The site addressed here on the large ribosomal subunit protein uL22 is crowded with arginine and lysine, with proline, alanine and phenylalanine forming a nonpolar patch among them. A binder has to accommodate all that positive charge while covering the patch. Every effect on binding described here is inferred by computation, and none has been observed.

Target sequence: MIEGRATARYVRTSAQKAKLVMDLIRGQSVDQALATLAFSRKRIAGDIAKVLRSAVSNAEQKEGASGDVDRMIVASCYADQGPSMKRIRPAPMGRAFRIVKRTAHLTVNVVEQDEESARAQRRRSHGRSSSGTGGKKKTSAKA

Starting minibinder, 91 residues: SDEERARLAKARLGLKTLIEALEDVVEDEDATEHEEAVRRMRRIVDSGDLDYEAQKRLFRRVRRVYRALEKYLKEDQAAKEWMEYLERYFQ

Structure prediction before any mutation:
């Protein structure tokens, strides 16, 4: 399975806010995810789209990649809390206060499904109630 | 006078500090409906020496946006103190 992964570190956002936007695109095709991010009014969506494009580029460079973005999905994405940055804000009576600016590390992982895997996945979601008489087999089992 | 210049300079610091806090909220909370107003405030406060009346007019606009975004500023003690100071100064 062809995978591409990218991380942007020290993005000026909170991990919580970034997670809310990432939850919208998890599991989507890359094309749908990019459209979702493009219509978002959240500024973090632009940063996430950049990471997603980098992940796609990394997947396209893998040996055996078809370069068919239409078969790529956002397999996982998440935001880790980064270090907080501190700034000093003066107050009128000679004191100064520390302002904490949060950062996050944004990670996106995409996978390119081969044609058989994409068909099997569409068959499972589309024909879920059809002929379920066969026992389930683990597709990841060896042998 | 030297005292008047000092009072104007302190008010300018307060206005700049509040505008910075509002800029932070616009960026951090995606309050894009206020982005243009805050950008204009920055241009005004940076444009040169404002007299008392110009600072008072700028403060009225700063206060309006501050009140609209106040829920995001509850933990910004410096901004709260500057609001209190400037409300007294411009009354």
């Amino acid at each position: 399975m062809i995978e591409g992964r990218a991380t942007a570190r020290y993005v000026r956002t909170s991990a919580q806010k970034a997670k809310l936007v990432m939850d919208l695109i998890r599991g989507q095709s890359v094309d749908q995810a990019l459209a979702t991010l493009a219509f978002s009014r959240k500024r973090i969506a632009g940063d996430i789209a950049k990471v997603l494009r980098s992940a796609v580029s990394n997947a396209e460079q893998k040996e055996g990649a078809s370069g068919d973005v239409d078969r790529m999905i956002v397999a996982s994405c998440y935001a880790d809390q980064g270090p907080s940055m501190k700034r000093i804000r003066p107050a009128p009576m000679g004191r100064a206060f520390r302002i904490v600016k949060r950062t996050a590390h944004l990670t996106v992982n995409v996978v390119e499904q081969d044609e058989e895997s994409a068909r099997a996945q569409r068959r499972r979601s589309h024909g879920r109630s059809s002929s379920g008489t066969g026992g389930k087999k683990k597709t990841s089992a060896k042998a | 006078s030297d005292e008047e210049r000092a009072r104007l300079a302190k008010a300018r610091l307060g206005l700049k500090t509040l505008i910075e806090a509002l800029e932070d909220v616009v960026e951090d909370e995606d309050a894009t409906e206020h982005e243009e107003a805050v950008r204009r405030m920055r241009r005004i406060v940076d444009s040169g020496d404002l007299d008392y009346e110009a600072q008072k007019r700028l403060f009225r606009r700063v206060r309006r946006v501050y009140r609209a975004l106040e829920k995001y500023l509850k933990e910004d003690q410096a901004a709260k103190e500057w609001m209190e100071y400037l409300e007294r100064y411009f009354q």

The binder's first helix and the following loop present acidic side chains to the target's basic residues, while its fourth helix lies against target Pro90, Ala91, Pro92 and Phe97. This sequence is the current lead at the outset, and each design is made from, and compared with, the lead at that point.

## Design 1: position 77

Gln77Phe leaves predicted binding about the same. In the binder's fourth helix, glutamine and phenylalanine both rest against target Phe97, so an aromatic ring appears to add little. The edit is not kept.

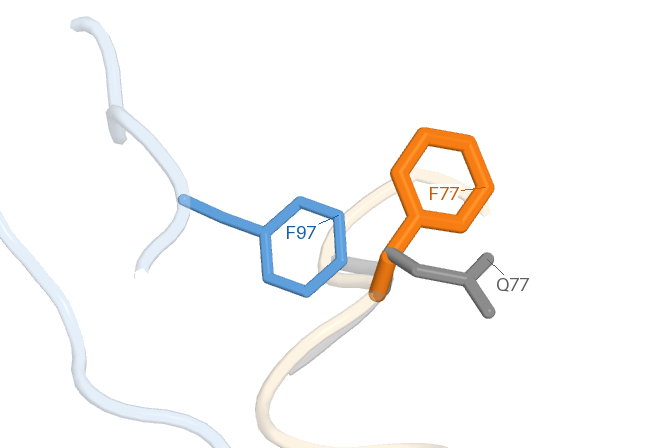
Gln77Phe beside target Phe97, with the old side chain in gray, the new one in orange and target residues in blue. These views use one predicted model apiece and draw its polar contacts as dashes; the text follows the consensus of the predictions, so the two can differ.

## Design 2: position 17

Thr17Val comes out level in the prediction. The first-helix threonine touches target Arg89, and the similarly shaped valine also reaches target Pro90. Exchanging a hydroxyl for a methyl seems tolerated, but the current lead stays.

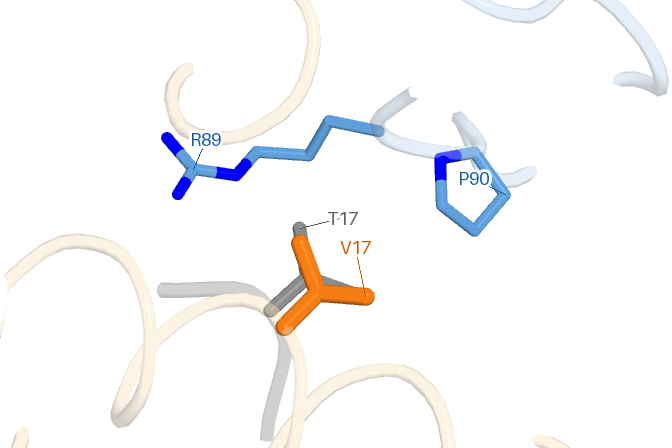
Thr17Val with target Arg89 and Pro90.

## Design 3: positions 30 and 81

Asp30Glu+Glu81Trp gives a predicted loss. In the binder's loop, glutamate keeps aspartate's contact with target Lys42 and its hydrogen bond to the backbone of target Arg43, adding another to that of Ile44. In the fourth helix, tryptophan gains target Met93 but gives up the salt bridge to Arg95. That lost charge pair may matter, although the edits cannot be separated.

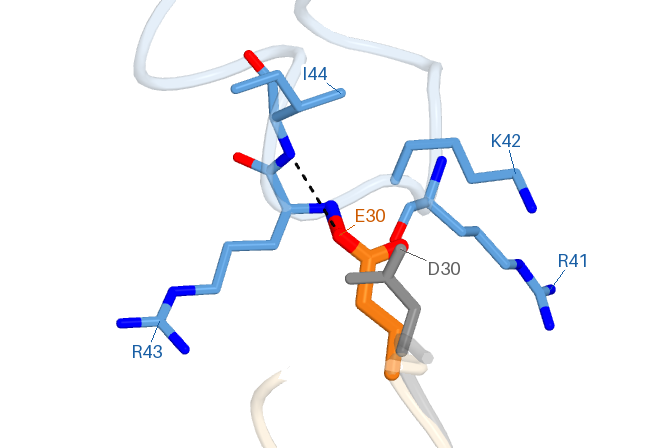
Asp30Glu with target Arg41, Lys42, Arg43 and Ile44.

## Design 4: positions 26 and 30

With Val26Glu+Asp30Trp, the modelled interaction gets weaker. First-helix Val26 has no consistent partner, whereas glutamate forms a salt bridge with target Arg43. Tryptophan still touches target Lys42 but loses the hydrogen bond to the Arg43 backbone. A new salt bridge is evidently not enough to carry this pair.

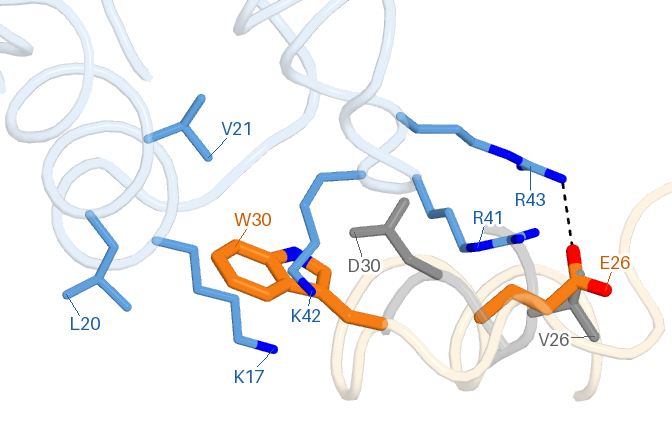
Val26Glu+Asp30Trp with target Lys17, Arg41, Lys42 and Arg43.

## Design 5: position 77

Gln77Ile makes no clear difference to computed binding and is set aside. Isoleucine meets target Phe97 just as glutamine does. Polar, aromatic and branched side chains all fare alike here, suggesting that this contact is undemanding.

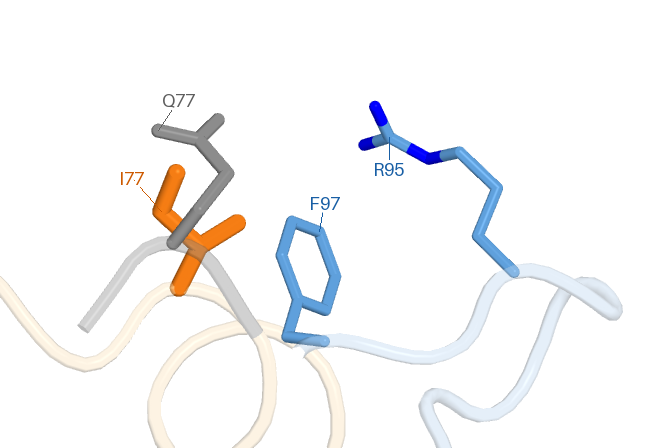
Gln77Ile with target Arg95 and Phe97.

## Design 6: positions 20 and 27

Glu20Ser+Glu27Ile brings a predicted gain and becomes the current lead. Both edits remove acids from the first helix. Serine gives up salt bridges to target Arg87 and Arg89, only grazing the latter. Isoleucine trades a salt bridge with target Arg12 for nonpolar contact with Arg12 and Arg43, plausibly along their hydrocarbon stems.

Meanwhile, binder Asp24 picks up target Arg12, and binder Asp30 forms a salt bridge with target Lys42. The remaining acids may pair more effectively in a less crowded row, but neither edit can be credited alone.

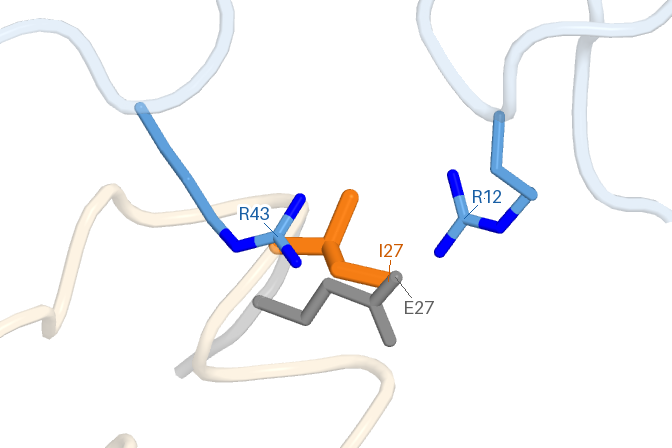
Glu27Ile with target Arg12 and Arg43.

## Design 7: positions 26 and 78

Val26Glu+Ala78Val falls far behind in the prediction. In the current lead, binder Val26 only brushes target Arg43, and Ala78 in the fourth helix sits against target Arg89, Ala91 and Phe97. The edited binder cannot be placed reliably on the target, so contacts offer no explanation.

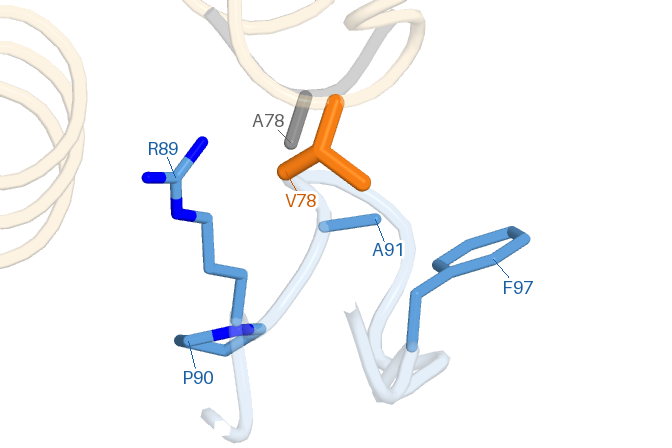
Ala78Val with target Arg89, Pro90, Ala91 and Phe97.

## Design 8: positions 13 and 35

Computed binding goes down with Leu13Asn+Glu35Asp. In the first helix, asparagine loses leucine's nonpolar contact with target Pro90. In the second, the shorter aspartate hardly reaches target Arg43, glutamate's salt-bridge partner. Binder Asp30 also loses its charge pairing with target Lys17 and Lys42. Either edit could be responsible.

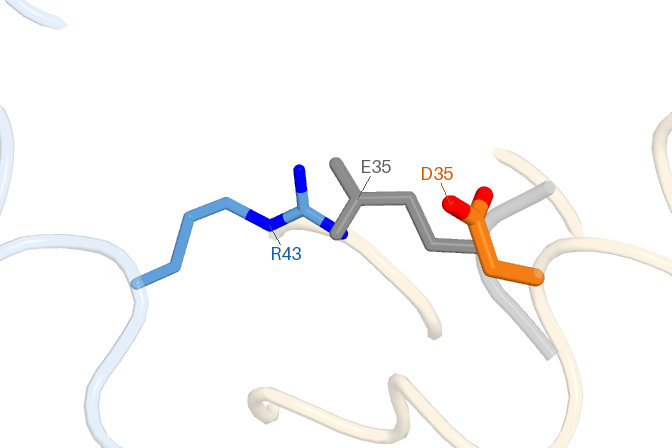
Glu35Asp with target Arg43.

## Design 9: positions 10 and 30

The modelled interface deteriorates sharply with Lys10Trp+Asp30Leu. Tryptophan in the first helix still touches target Pro92 but lacks lysine's hydrogen bond to its backbone. Leucine lies against target Lys17 and Ile44, forfeiting aspartate's salt bridges and backbone hydrogen bond. Binder Asp24 and Asp28 lose polar contacts too, suggesting that the disturbance spreads.

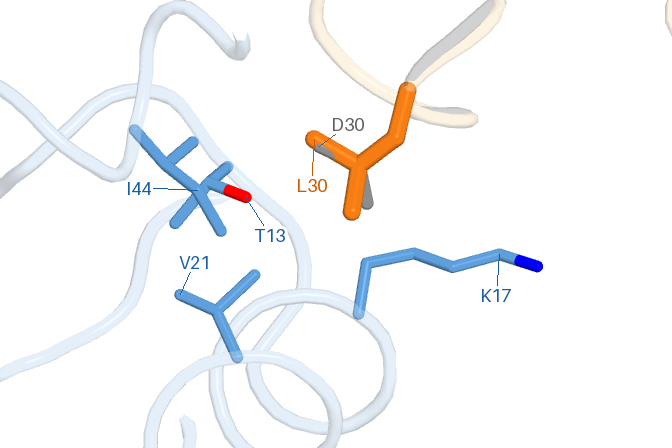
Asp30Leu with target Thr13, Lys17, Val21 and Ile44, the old binder superimposed on the new pose.

## Design 10: positions 30 and 85

Asp30Glu+Tyr85Phe produces a large predicted loss. Glutamate retains the hydrogen bond to the backbone of target Arg43, but not the salt bridges to Lys17 and Lys42. Phenylalanine in the fourth helix meets target Pro92 as tyrosine does. The visible damage is in the loop, though the missing hydroxyl may also count.

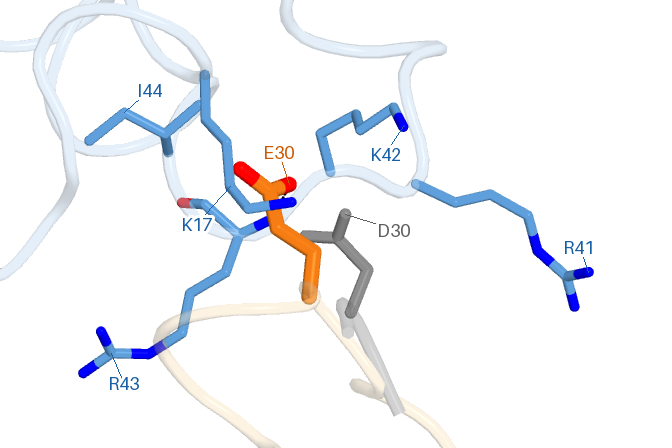
Asp30Glu with target Lys17, Lys42, Arg43 and Ile44.

## Design 11: positions 30 and 81

Asp30Gln+Glu81Gln weakens the modelled interaction. Binder Gln30 leaves aspartate's partners and hydrogen-bonds to target Asp47, while binder Glu35 loses its salt bridge to target Arg43. Binder Gln81 keeps target Pro92 and adds Phe97. Both edits remove negative charge, which probably suits this basic surface poorly when nothing makes up for it.

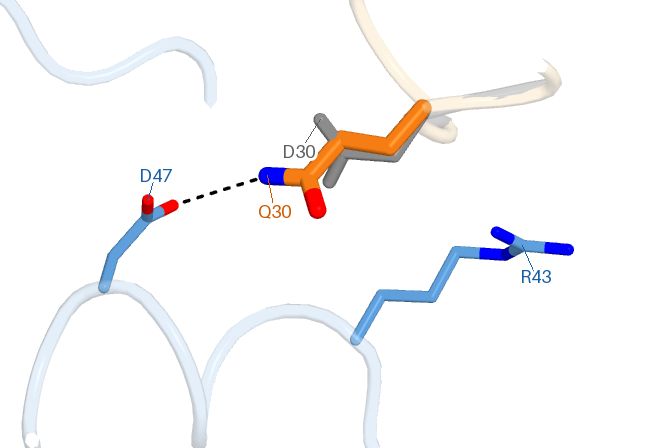
Asp30Gln with target Arg43 and Asp47, the old binder superimposed on the new pose.

## Design 12: positions 24 and 28

Computed binding drops steeply with Asp24Met+Asp28Gln. In the current lead, these first-helix aspartates between them form salt bridges with target Arg12, Arg87, Arg89 and Lys101. Methionine instead lies against target Ile99 and Lys101, and glutamine shifts to target Arg102. Neutral contacts appear to be a poor substitute for this charged network.

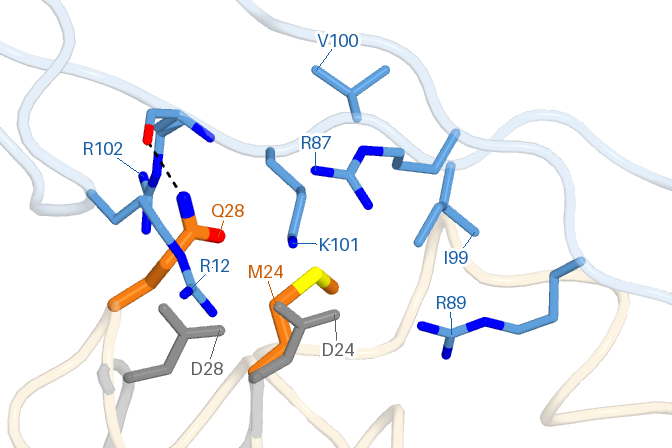
Asp24Met+Asp28Gln with target Arg12, Arg87, Arg89, Ile99, Lys101 and Arg102.

## Design 13: positions 24 and 77

Asp24Glu+Gln77Glu comes out far behind in the prediction. Binder Glu24 keeps target Arg87 and Arg89 but exchanges the Arg12 salt bridge for one with Lys101, and Glu77 still touches target Phe97. Elsewhere, binder Leu13, Ile27 and Asp30 each lose a partner. The longer acid may shift the helix, although the added charge at position 77 could contribute.

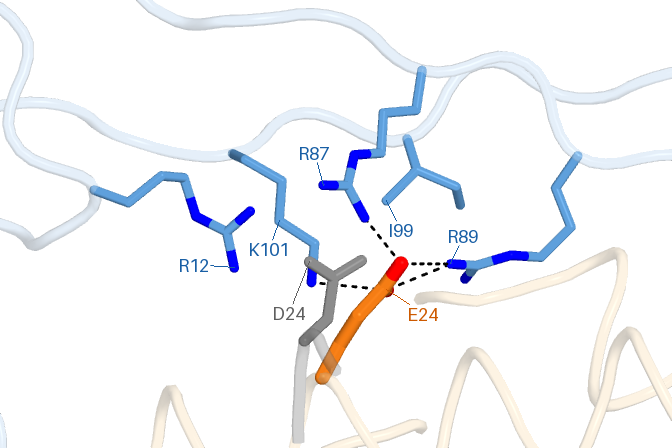
Asp24Glu with target Arg12, Arg87, Arg89 and Lys101.

## Design 14: position 28

Asp28Glu alone causes a large predicted loss. Glutamate preserves the salt bridges to target Arg12 and Lys101 and the backbone hydrogen bond with target Lys17. Nearby, however, binder Asp30 loses its salt bridges to target Lys17 and Lys42, and binder Glu29 takes up Lys17. The extra methylene seems to unsettle the adjoining loop.

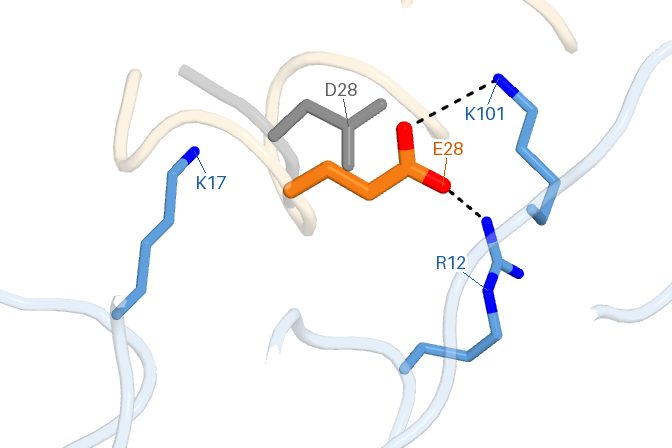
Asp28Glu with target Arg12, Lys17 and Lys101.

## Design 15: positions 13 and 35

With Leu13Ala+Glu35Arg, the modelled interaction gets much weaker. Alanine does not reach target Pro90, and arginine replaces the salt bridge to target Arg43 with a like charge that finds no stable partner. Binder Asp30 and Thr32 also lose contacts with that target residue. As in design 8, both positions disengage together, leaving their shares uncertain.

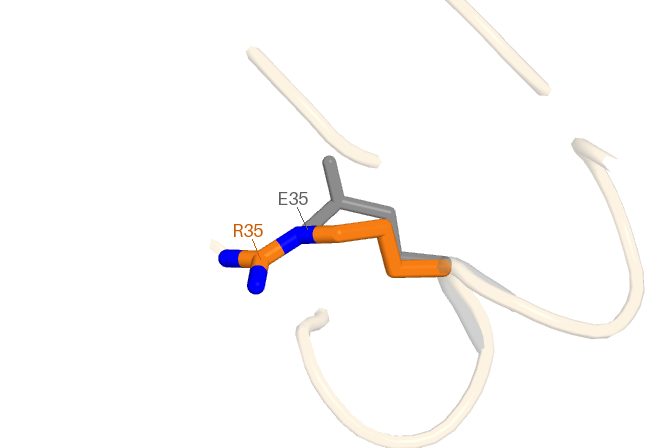
Glu35Arg, with the old binder superimposed on the new pose and no target residue near enough to be drawn.

## Design 16: position 78

Ala78Val improves the modelled interface and becomes the current lead. Valine touches the same target residues as alanine, Arg89, Ala91 and Phe97, and probably fills the space among them more fully. Binder Gln77 loses contact with target Phe97 at no evident cost. The result suggests that the loss in design 7 comes from Val26Glu or from the combination.

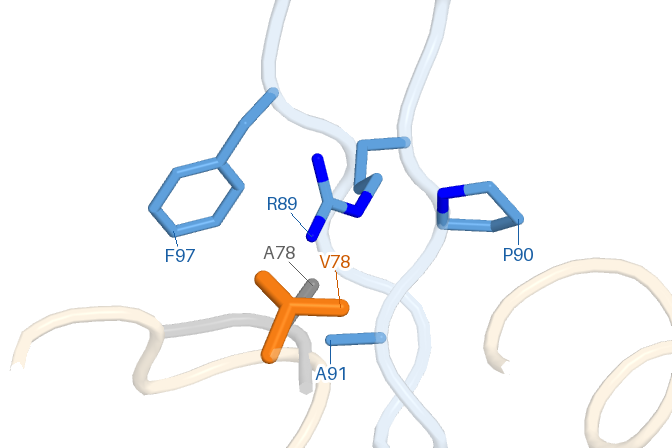
Ala78Val with target Arg89, Pro90, Ala91 and Phe97.

## Design 17: positions 30 and 78

Computed binding goes down markedly with Asp30Glu+Val78Ile. Isoleucine keeps all of valine's partners, whereas glutamate again lacks the salt bridges to target Lys17 and Lys42. This resembles design 10 and points toward the loop edit, although isoleucine might also be too bulky.

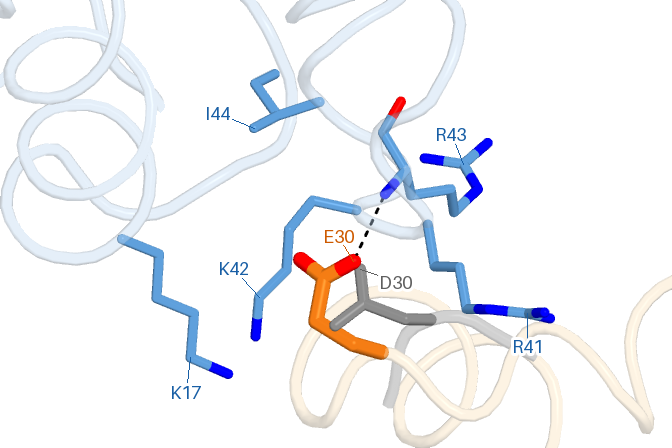
Asp30Glu with target Lys17, Lys42, Arg43 and Ile44.

## Design 18: position 24

Asp24Glu on its own gives a predicted loss. Both acids form salt bridges with target Arg12 and Arg87 and lie against target Lys101, so the contacts do not explain the difference. The longer side chain may simply fit the same partners less comfortably.

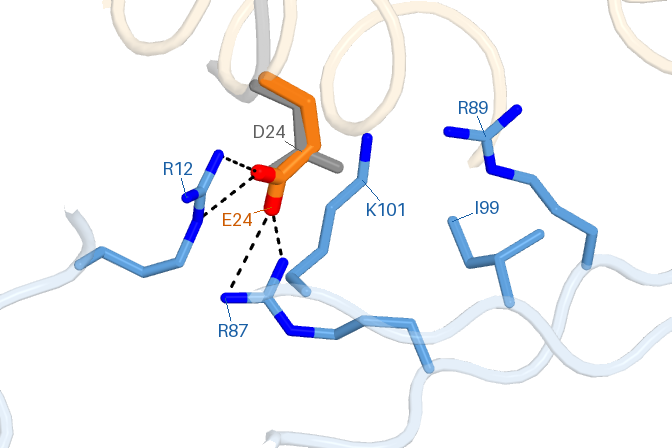
Asp24Glu with target Arg12, Arg87, Arg89 and Lys101.

## Design 19: position 27

Ile27Ser makes the modelled interaction much weaker. Isoleucine sits against target Arg12 and Arg43, which serine only skims. Binder Asp24 loses its salt bridge to target Arg87, and binder Thr32 and Glu35 lose close packing with target Arg43. Nonpolar bulk here appears to support the surrounding contacts.

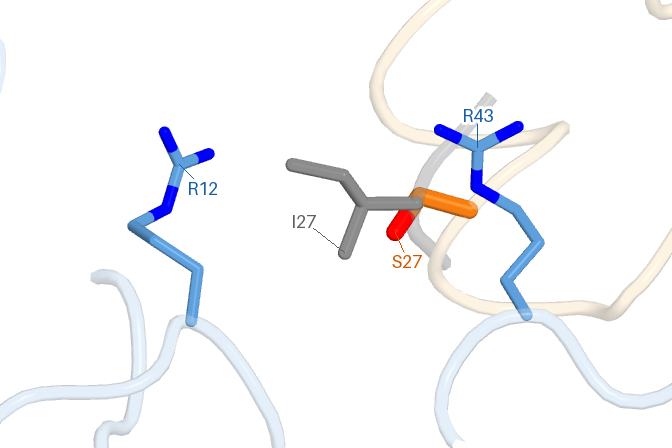
Ile27Ser with target Arg12 and Arg43.

## The final design and what the target wants

Design 16 is the best overall, carrying Glu20Ser+Glu27Ile+Ala78Val. It comes out far ahead of the starting binder in the prediction, with a confidently modelled interface.

Final sequence: SDEERARLAKARLGLKTLISALEDVVIDEDATEHEEAVRRMRRIVDSGDLDYEAQKRLFRRVRRVYRALEKYLKEDQVAKEWMEYLERYFQ

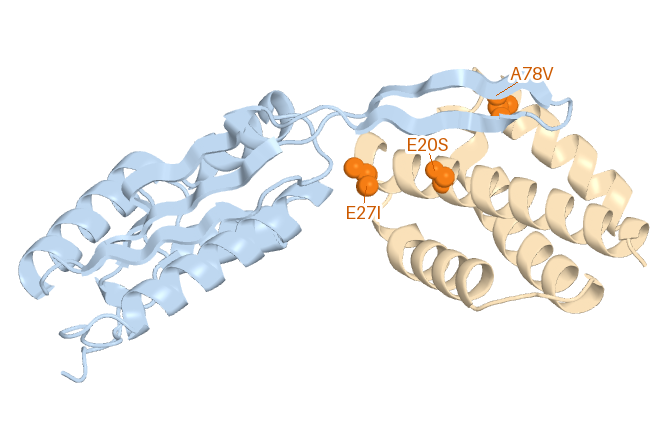
The whole final complex, with the target in pale blue, the binder in pale orange and side chains that differ from the start as orange spheres.

The predictions favor short, well-placed acids against the target's basic residues. Binder Asp24 pairs with target Arg12 and Arg87, Asp28 with target Arg12 and Lys101, and Asp30 with target Lys17 and Lys42. Glutamate alone lowers computed binding at position 24 or 28. Every design replacing Asp30 also falls behind, though always alongside another edit. Not every position needs an acid: the final binder has serine at 20, hydrogen-bonded to target Arg87.

Branched nonpolar side chains are favored at binder position 27, where isoleucine meets target Arg12 and Arg43, and at 78, where valine meets target Arg89, Ala91 and Phe97. Binder Lys10, Leu13, Glu81, Trp82 and Tyr85 cover the target stretch from Pro90 to Pro92, and binder Glu35 pairs with target Arg43, though none is tested alone. Positions 17 and 77 tolerate the nonpolar replacements tried without a predicted gain.

The predictions argue against lengthening or neutralizing the central aspartates and against shrinking Ile27 to serine. On the weaker evidence of paired edits, they also disfavor glutamate at binder position 26 and replacements that pull Leu13 and Glu35 away from the target.